# Reshaping a nanobody against a phage tail assembly protein

The surface covered by our nanobody ran from a helical patch, where methionine and leucine sat among positively charged side chains, across an arginine-bearing loop to neighbouring strands and a glycine-rich turn. It belonged to a phage tail assembly protein from Desulfovibrionaceae.

Target sequence: MEKKQVKLLEPIIVGGEELTEITIRRSTVGDEEDAMEMAIRLKRPKNSVTVEVCMFSKLTRLPYDAIRSLYGPDYTALREALNELNAPEGEDPTMTPETDGMPERSLED

Starting nanobody: QVQLVESGGGMVQPGGSLRLSCAASGFTFSNYGFSWVRRAPGKGPEWVSYINADGIDIDYADSVKGRFTISRDNAKNTLYLQMNSLKPEDTALYYCARESNVNTEDGIDIWGQGTQVTVSS

A model of the two together, with the target as the first chain:
Amino acid sequence: MEKKQVKLLEPIIVGGEELTEITIRRSTVGDEEDAMEMAIRLKRPKNSVTVEVCMFSKLTRLPYDAIRSLYGPDYTALREALNELNAPEGEDPTMTPETDGMPERSLED
Amino acid sequence: QVQLVESGGGMVQPGGSLRLSCAASGFTFSNYGFSWVRRAPGKGPEWVSYINADGIDIDYADSVKGRFTISRDNAKNTLYLQMNSLKPEDTALYYCARESNVNTEDGIDIWGQGTQVTVSS
């Protein structure tokens, strides 16, 4: 799975912690369908902005309101990072996921 | 101190239903996303479902989509998995798992002990 890191000009607070960087993964068409379902669960108008915020919430695993709170240039940088991830690629040097240290079992990514 | 405790497993016939619960303690439940992961006899772990901290982002493995429903009650610090239309292939030890709060590390940092689900005639 391919991912990119986006350094934030304006840090955000998530779960009481300050984030200065966001990691976003490549998307699929299934993620777009899921973002529409997320917008329904929010009970907000289903406009393109709300759906895109849901998409980024999904691709970063950050809460909806955290993404909605991003400084505009940082949000733009996040969109640009996703566009680069979805472009036809040459080579991805890393495929991670990851076994964490506590349980020996891990989920595939 | 930090603890996840699953319950609600048992034996059912094919086509039956079960509801699993996962009680969390020792941390702020509403700050975290959670997954259900299962391990069938003789097989490695299989991710089943995910729900994020605010409950808006919900995902399922293809093998359970349409049959299983993940939910959470942040007021009760409890995660649920409603399992309908159970099949013998769903027989497994089901774990509740807390997803890391660090955006740059995808993964599970706390596991429960698991609750056994057995589907057989």

Nothing here was measured in a laboratory: structures and binding effects alike were computed. Numbering is sequential along each chain, and residues belong to the nanobody unless marked as the target's.

At the start, CDR2 lay against the helical patch, CDR1 touched the turn, and CDR3 reached the loop and an adjacent strand. Each mutant was built on the best design so far, the current lead, and compared with it.

## Asp57→Val

Asp57→Val, in CDR2, was predicted to be strongly deleterious. The aspartate had rested against target Met38 and formed a salt bridge with target Lys58. Valine could not supply that charge, which may have mattered in this background, although the mutant could not be placed reliably enough to check.

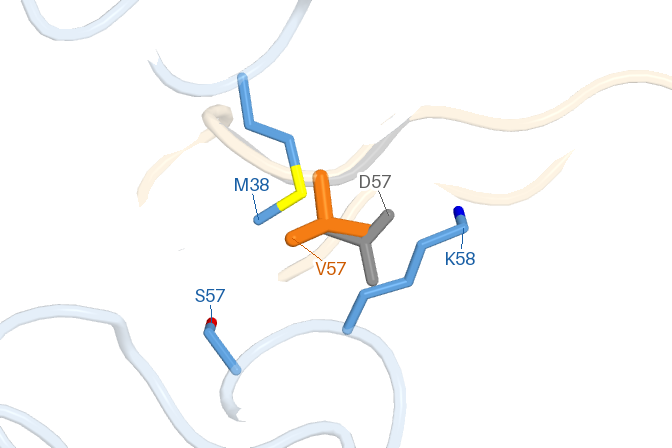
Asp57→Val laid onto the earlier pose near target Met38, Ser57 and Lys58, with the old side chain gray, the new one orange and target residues blue. The close-ups each come from a single predicted structure, whose polar contacts are dashed; only those that persist from model to model count as bonds in the text.

## Ile56→Tyr/Asp57→Val/Ile58→Thr/Glu99→Pro

For Ile56→Tyr/Asp57→Val/Ile58→Thr/Glu99→Pro, predicted affinity was far lower. Both isoleucines had touched target Arg41, while Asp57 and CDR3's Glu99 had paired with target Lys58 and Arg61, respectively. No dependable binding geometry emerged, and the effects of altered packing and lost charge could not be separated.

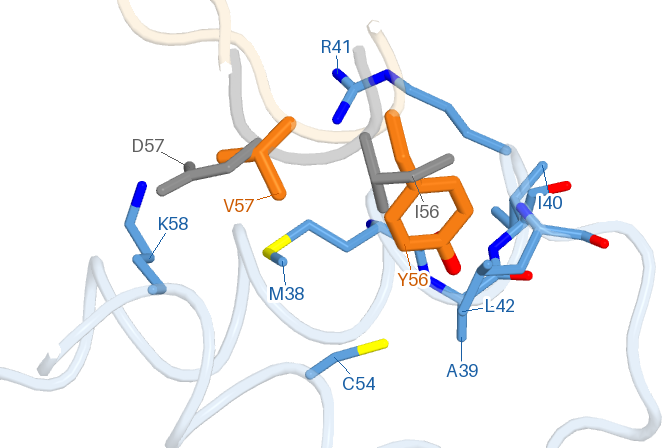
Ile56→Tyr/Asp57→Val laid onto the earlier pose, near target Met38, Arg41, Leu42 and Lys58.

## Asn31→Tyr/Ser100→Lys/Val102→Pro

Asn31→Tyr/Ser100→Lys/Val102→Pro gave a better predicted binder, which became the current lead. The nanobody shifted, and in CDR1 Tyr31 covered target Gly16 as well as Gly15. Glycines leave backbone exposed, a plausible seat for a flat ring. In CDR3, Pro102 met target Leu62 where valine had made no lasting contact, while position 100 still had no regular partner. All three were carried forward, their individual contributions unresolved.

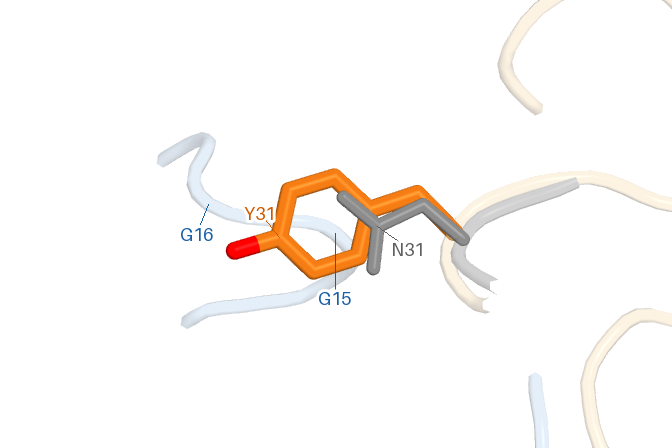
Asn31→Tyr beside target Gly15 and Gly16.

## Tyr31→Asn/Ile58→Thr/Asn101→His/Gly107→Lys

Tyr31→Asn/Ile58→Thr/Asn101→His/Gly107→Lys was predicted to be deleterious. Asn31 gave up target Gly16, and Thr58 only grazed target Arg41 and Lys58. His101 preserved a hydrogen bond to target Glu17. Lys107 found no steady partner, and as the nanobody moved, neighbouring Asp106 lost its salt bridge to target Lys3. Several small losses may have added up.

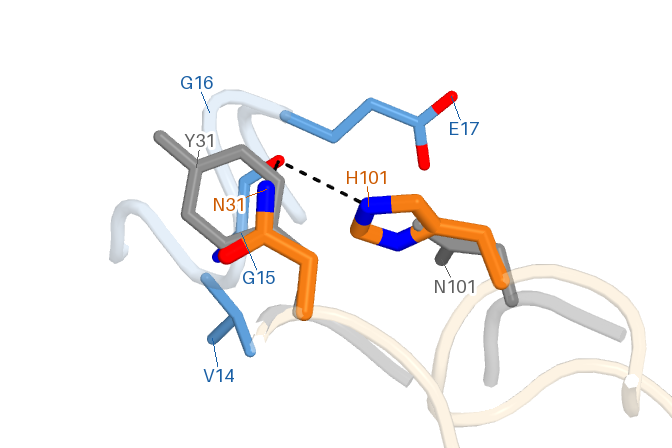
Asn101→His/Tyr31→Asn with target Val14, Gly15, Gly16 and Glu17.

## Tyr31→Asn/Ile56→Tyr/Asp57→Asn/Glu99→Asp

With Tyr31→Asn/Ile56→Tyr/Asp57→Asn/Glu99→Asp, predicted affinity was much lower. The mutations removed the ring from the target's glycine turn, enlarged the side chain on its helical patch, neutralized a partner of target Lys58 and shortened a partner of target Arg61. The resulting complex was too uncertain to interpret.

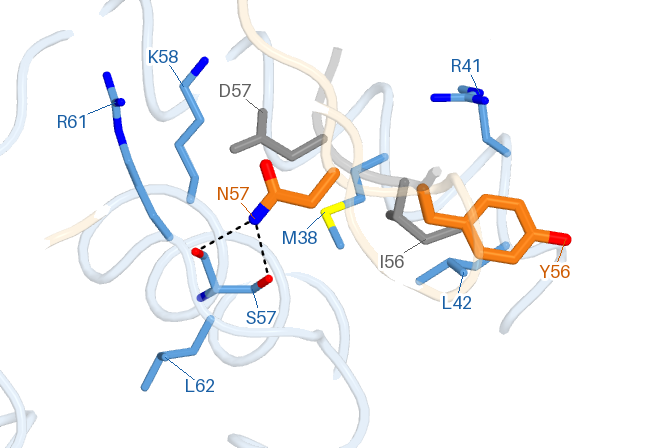
Ile56→Tyr/Asp57→Asn among target Met38, Arg41, Leu42 and Lys58.

## Tyr31→Asn/Ile56→Leu/Asp57→Asn

Tyr31→Asn/Ile56→Leu/Asp57→Asn made a far poorer predicted binder, with no trustworthy placement. The CDR2 changes looked conservative, but leucine branches differently from the isoleucine that had fitted target Met38 and Leu42, and asparagine cannot form a salt bridge. Either might have compounded the loss of Tyr31.

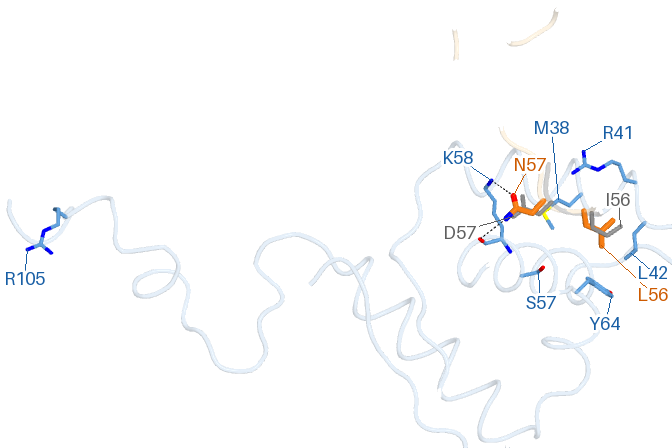
Ile56→Leu/Asp57→Asn near target Met38, Arg41, Leu42 and Lys58.

## Asp54→Ile/Asp59→Thr/Ile108→Met

Asp54→Ile/Asp59→Thr/Ile108→Met was predicted to be highly deleterious. In CDR2, Asp54 had hydrogen-bonded to the backbone of target Tyr64, and Asp59 had paired with target Lys58, despite lying near target Asp34. Ile108 had made no stable contact. Losing the aspartates therefore seemed the likelier cause, though no reliable structure confirmed it.

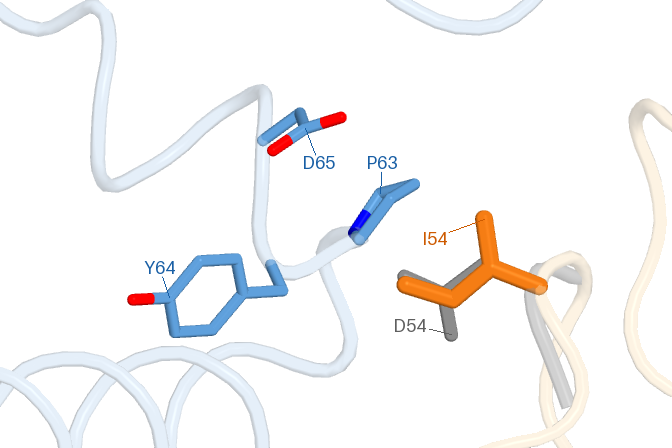
Asp54→Ile laid onto the earlier pose, beside target Pro63, Tyr64 and Asp65.

## Glu99→Tyr

Glu99→Tyr was predicted to be beneficial and joined the current lead. This CDR3 mutation removed a salt bridge to target Arg61, and the tyrosine made no persistent contact of its own. The gain was probably indirect. As the nanobody resettled, Asn52 acquired a hydrogen bond to the backbone of target Arg61, and Tyr31 exchanged target Gly16 for Val14 and Glu17.

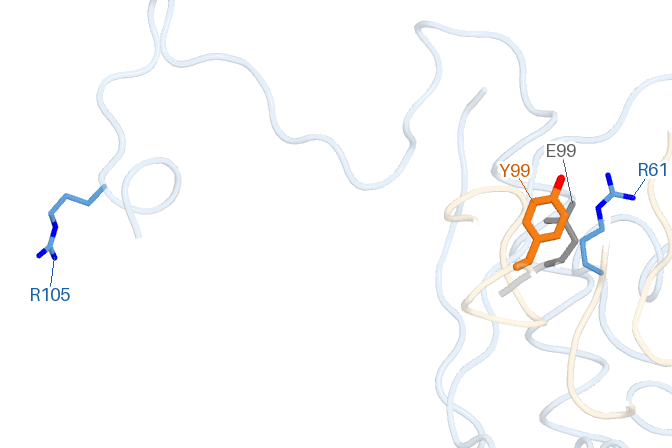
Glu99→Tyr with target Arg61 and Arg105.

## Ala53→Ile

Ala53→Ile, in CDR2, lowered predicted affinity. Isoleucine pressed against target Pro63, which alanine had only brushed. However, the nanobody moved, Asn52 lost its backbone hydrogen bond, and Tyr31 slid from target Val14 and Glu17 back to Gly16. In this setting, the extra packing apparently cost more elsewhere than it earned.

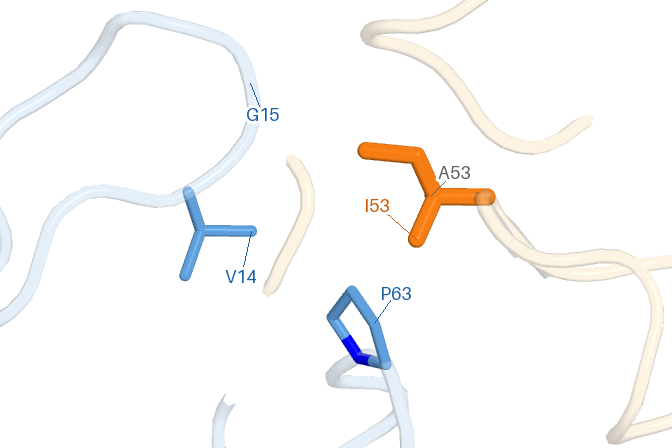
Ala53→Ile beside target Val14, Gly15 and Pro63.

## Asp57→Val

Asp57→Val, now made in the lead carrying Tyr99, gave a poorer predicted binder. Valine still lay against target Lys58 and Arg61, but the salt bridges to both were gone, as was contact with target Met38. Ile58 also left target Arg41. Nonpolar contact alone seemed insufficient compensation here, although the penalty was milder than in the starting design.

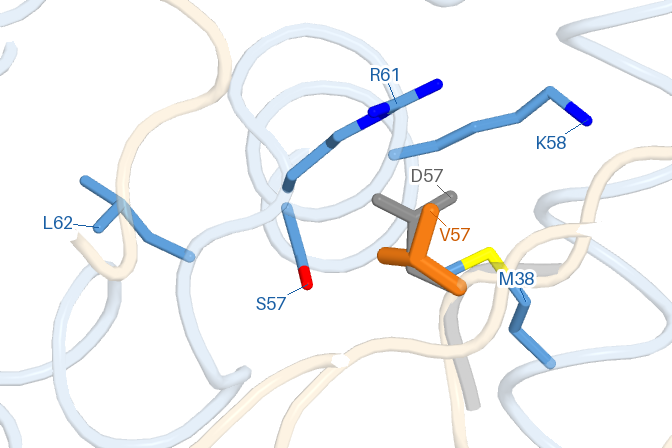
Asp57→Val near target Met38, Lys58 and Arg61, with the old binder laid onto the new pose.

## Ile56→Tyr

For Ile56→Tyr alone, predicted affinity was far lower. Tyrosine kept the contacts with target Met38, Arg41 and Leu42, including the hydrogen bond from its own backbone to that arginine. The losses came elsewhere: Asn52's hydrogen bond, Tyr31's contact with target Glu17, and Asp57's with target Met38. The larger ring may have imposed a position that suited these particular neighbours poorly.

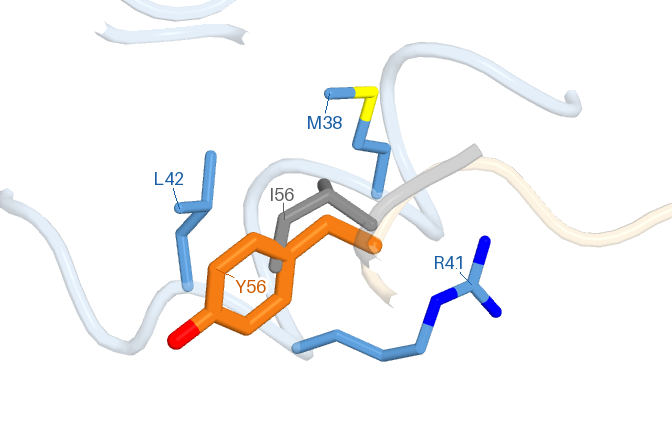
Ile56→Tyr against target Met38, Arg41 and Leu42.

## Asn52→Tyr/Asp57→Gly/Ile58→Leu/Glu105→Asp

Asn52→Tyr/Asp57→Gly/Ile58→Leu/Glu105→Asp was predicted to be severely deleterious. Asn52, Asp57 and Glu105 had all engaged target Arg61, through a backbone hydrogen bond, a salt bridge and packing, respectively, while Ile58 had touched target Arg41. Disturbing so much around one loop could explain why no convincing complex emerged.

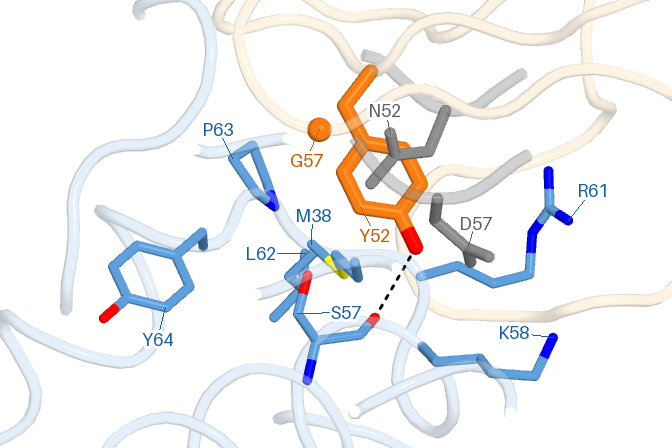
Asn52→Tyr/Asp57→Gly around target Lys58, Arg61, Leu62 and Pro63.

## Ile56→Tyr/Asp57→Val/Glu105→Gly

Ile56→Tyr/Asp57→Val/Glu105→Gly had lower predicted affinity. Tyr56 held the helical patch, and Val57, without salt bridges, lay against target Met38, Ser57, Lys58 and Arg61. Gly105 let go of target Arg61, Tyr31 left target Val14 and Glu17, and Ile58 left target Arg41. Still, the penalty was smaller than for Ile56→Tyr alone, suggesting that the ring's cost depended on its neighbours.

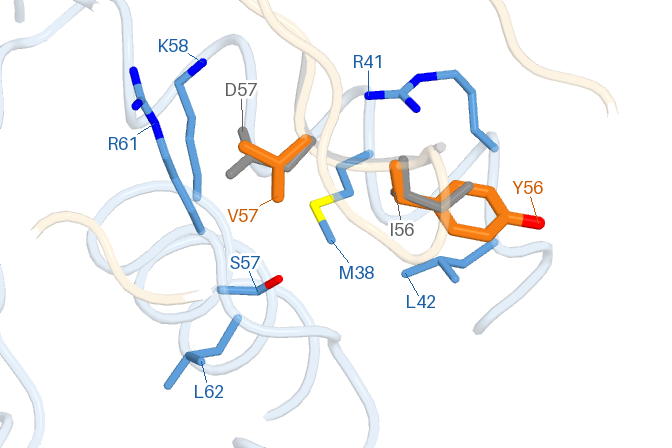
Asp57→Val/Ile56→Tyr near target Met38, Arg41, Lys58 and Arg61, with the old binder laid onto the new pose.

## Asn52→Leu

Asn52→Leu by itself produced a much poorer predicted binder, whose position was uncertain. Leucine is close to asparagine in size but has no amide to offer the backbone of target Arg61. Covering a polar backbone group without replacing its hydrogen bond is costly, and that was a plausible cause.

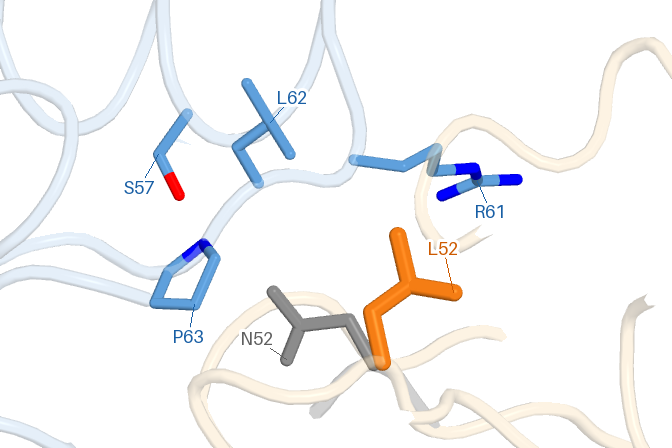
Asn52→Leu laid onto the earlier pose, beside target Ser57, Arg61, Leu62 and Pro63.

## Tyr31→Trp/Asn52→Asp/Ile56→Leu/Asp57→Glu

Tyr31→Trp/Asn52→Asp/Ile56→Leu/Asp57→Glu was predicted to be strongly deleterious, and no clear arrangement emerged. Each replacement resembled its predecessor, but together they altered side chains on the target's turn, loop and helical patch. Aspartate also lacks asparagine's hydrogen-bond donor, so the link to the backbone of target Arg61 may have failed.

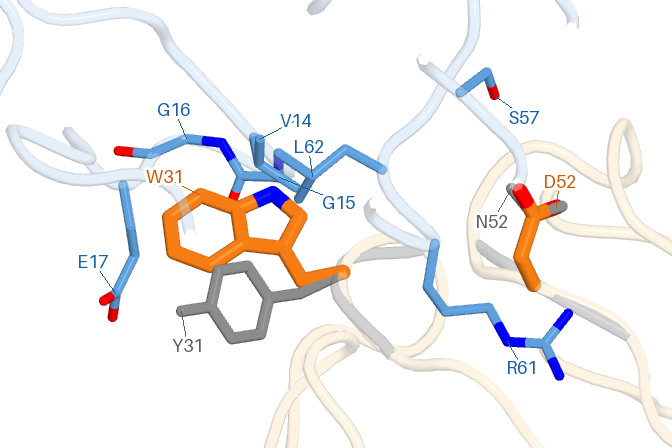
Tyr31→Trp/Asn52→Asp laid onto the earlier pose, near target Val14, Gly15, Glu17 and Arg61.

## Tyr31→His

Tyr31→His made a poorer predicted binder. Histidine hydrogen-bonded to the backbone of target Gly15 but no longer covered target Val14 or Glu17. The nanobody shifted, Asn52 lost its hydrogen bond, and Asn103 stopped packing against target Ile22 and Thr23. The larger tyrosine ring had perhaps helped to seat the other loops.

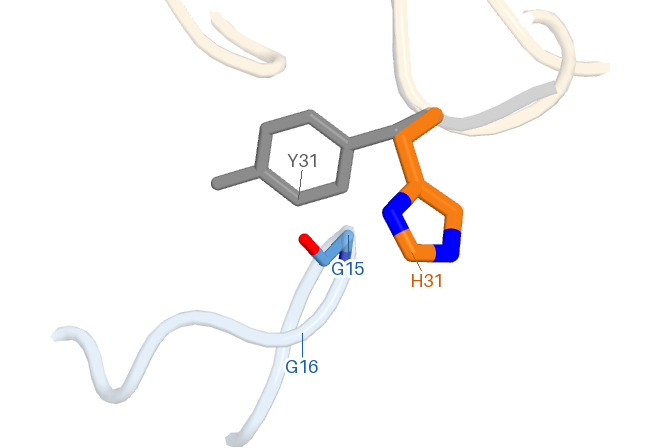
Tyr31→His beside target Gly15 and Gly16, with the old binder laid onto the new pose.

## Tyr31→Asn/Ile56→Leu/Asp57→Asn/Glu105→Asp

With Tyr31→Asn/Ile56→Leu/Asp57→Asn/Glu105→Asp, predicted affinity was far lower. Asn31 and Asn57 hydrogen-bonded to the backbones of target Gly15 and Lys58, and Asp105 paired with target Lys3. But Asn31 covered less of the turn, Leu56 packed only against target Leu42, position 57 lost its salt bridges, and Asp59 parted from target Arg61. The new polar contacts apparently could not repay those losses.

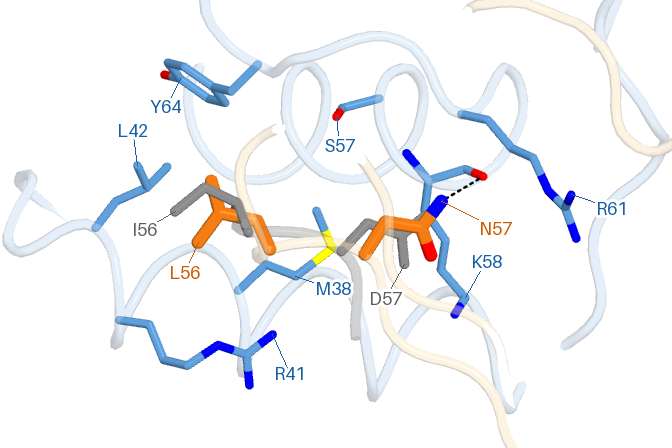
Asp57→Asn/Ile56→Leu among target Met38, Arg41, Leu42, Lys58 and Arg61.

## Gly33→Ser/Ala53→Ile/Ile56→Tyr/Asp57→Val

Gly33→Ser/Ala53→Ile/Ile56→Tyr/Asp57→Val was predicted to be beneficial and became the current lead, although three of its mutations had each lowered predicted affinity alone. Ile53 pressed on target Pro63, Tyr56 held the helical patch, and Val57 gave up the salt bridges while lying against target Ser57, Lys58 and Arg61. Ser33, in CDR1, had no lasting target partner.

As the nanobody shifted, Tyr31 returned to the two glycines and Ile58 left target Arg41, but Asn52 kept its hydrogen bond, Pro102 gained target Leu19, and Glu105 gained target Thr23. The mutations may have accommodated one another, or serine may have acted indirectly; no mutant separated these possibilities.

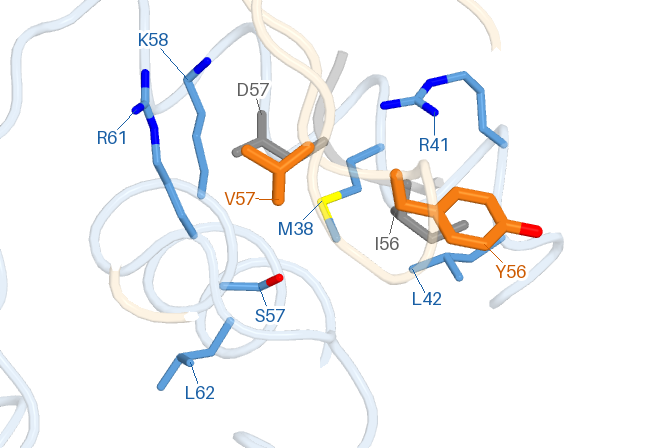
Asp57→Val/Ile56→Tyr with target Met38, Arg41, Leu42, Ser57, Lys58 and Arg61.

## The resulting nanobody

That last mutant was the best overall, and a far better predicted binder than the start, with a confidently modelled interface. It carried Asn31→Tyr/Gly33→Ser/Ala53→Ile/Ile56→Tyr/Asp57→Val/Glu99→Tyr/Ser100→Lys/Val102→Pro.

Final nanobody: QVQLVESGGGMVQPGGSLRLSCAASGFTFSYYSFSWVRRAPGKGPEWVSYINIDGYVIDYADSVKGRFTISRDNAKNTLYLQMNSLKPEDTALYYCARYKNPNTEDGIDIWGQGTQVTVSS

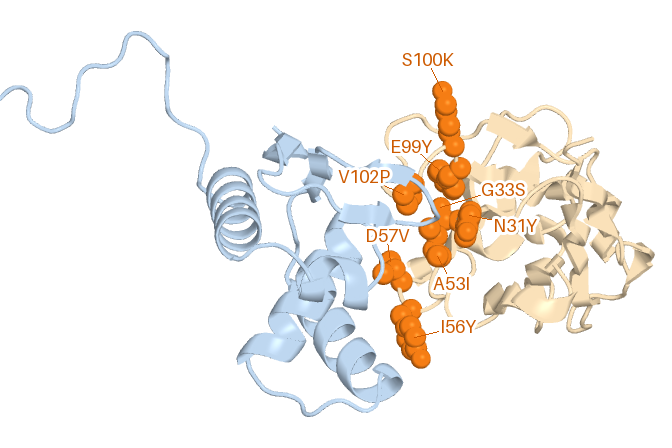
The whole final complex, with the target pale blue, the nanobody pale orange and side chains that differ from the start as orange spheres.

## What this target wanted

The predictions favored polar side chains that hydrogen-bonded to the target's backbone: Asn52 to target Arg61, Asp54 to target Tyr64, and Asn103 to target Thr23 and Thr60. Of these, only Asn52 was tested alone. Acidic Asp59 paired with target Lys58 and Arg61, and Glu105 with target Lys3. Around them, the favored packing came from tyrosine at 31 on the glycine turn and proline at 102 against target Val14, Leu19 and Leu62.

In CDR2, isoleucine at 53, tyrosine at 56 and valine at 57 were favored only as a set, alongside Ser33. The predictions argued against introducing those three singly, replacing Asn52, shrinking Tyr31, or removing Asp54 and Asp59 together. Nor was every salt bridge worth keeping: at 99, they preferred tyrosine to the glutamate that had paired with target Arg61.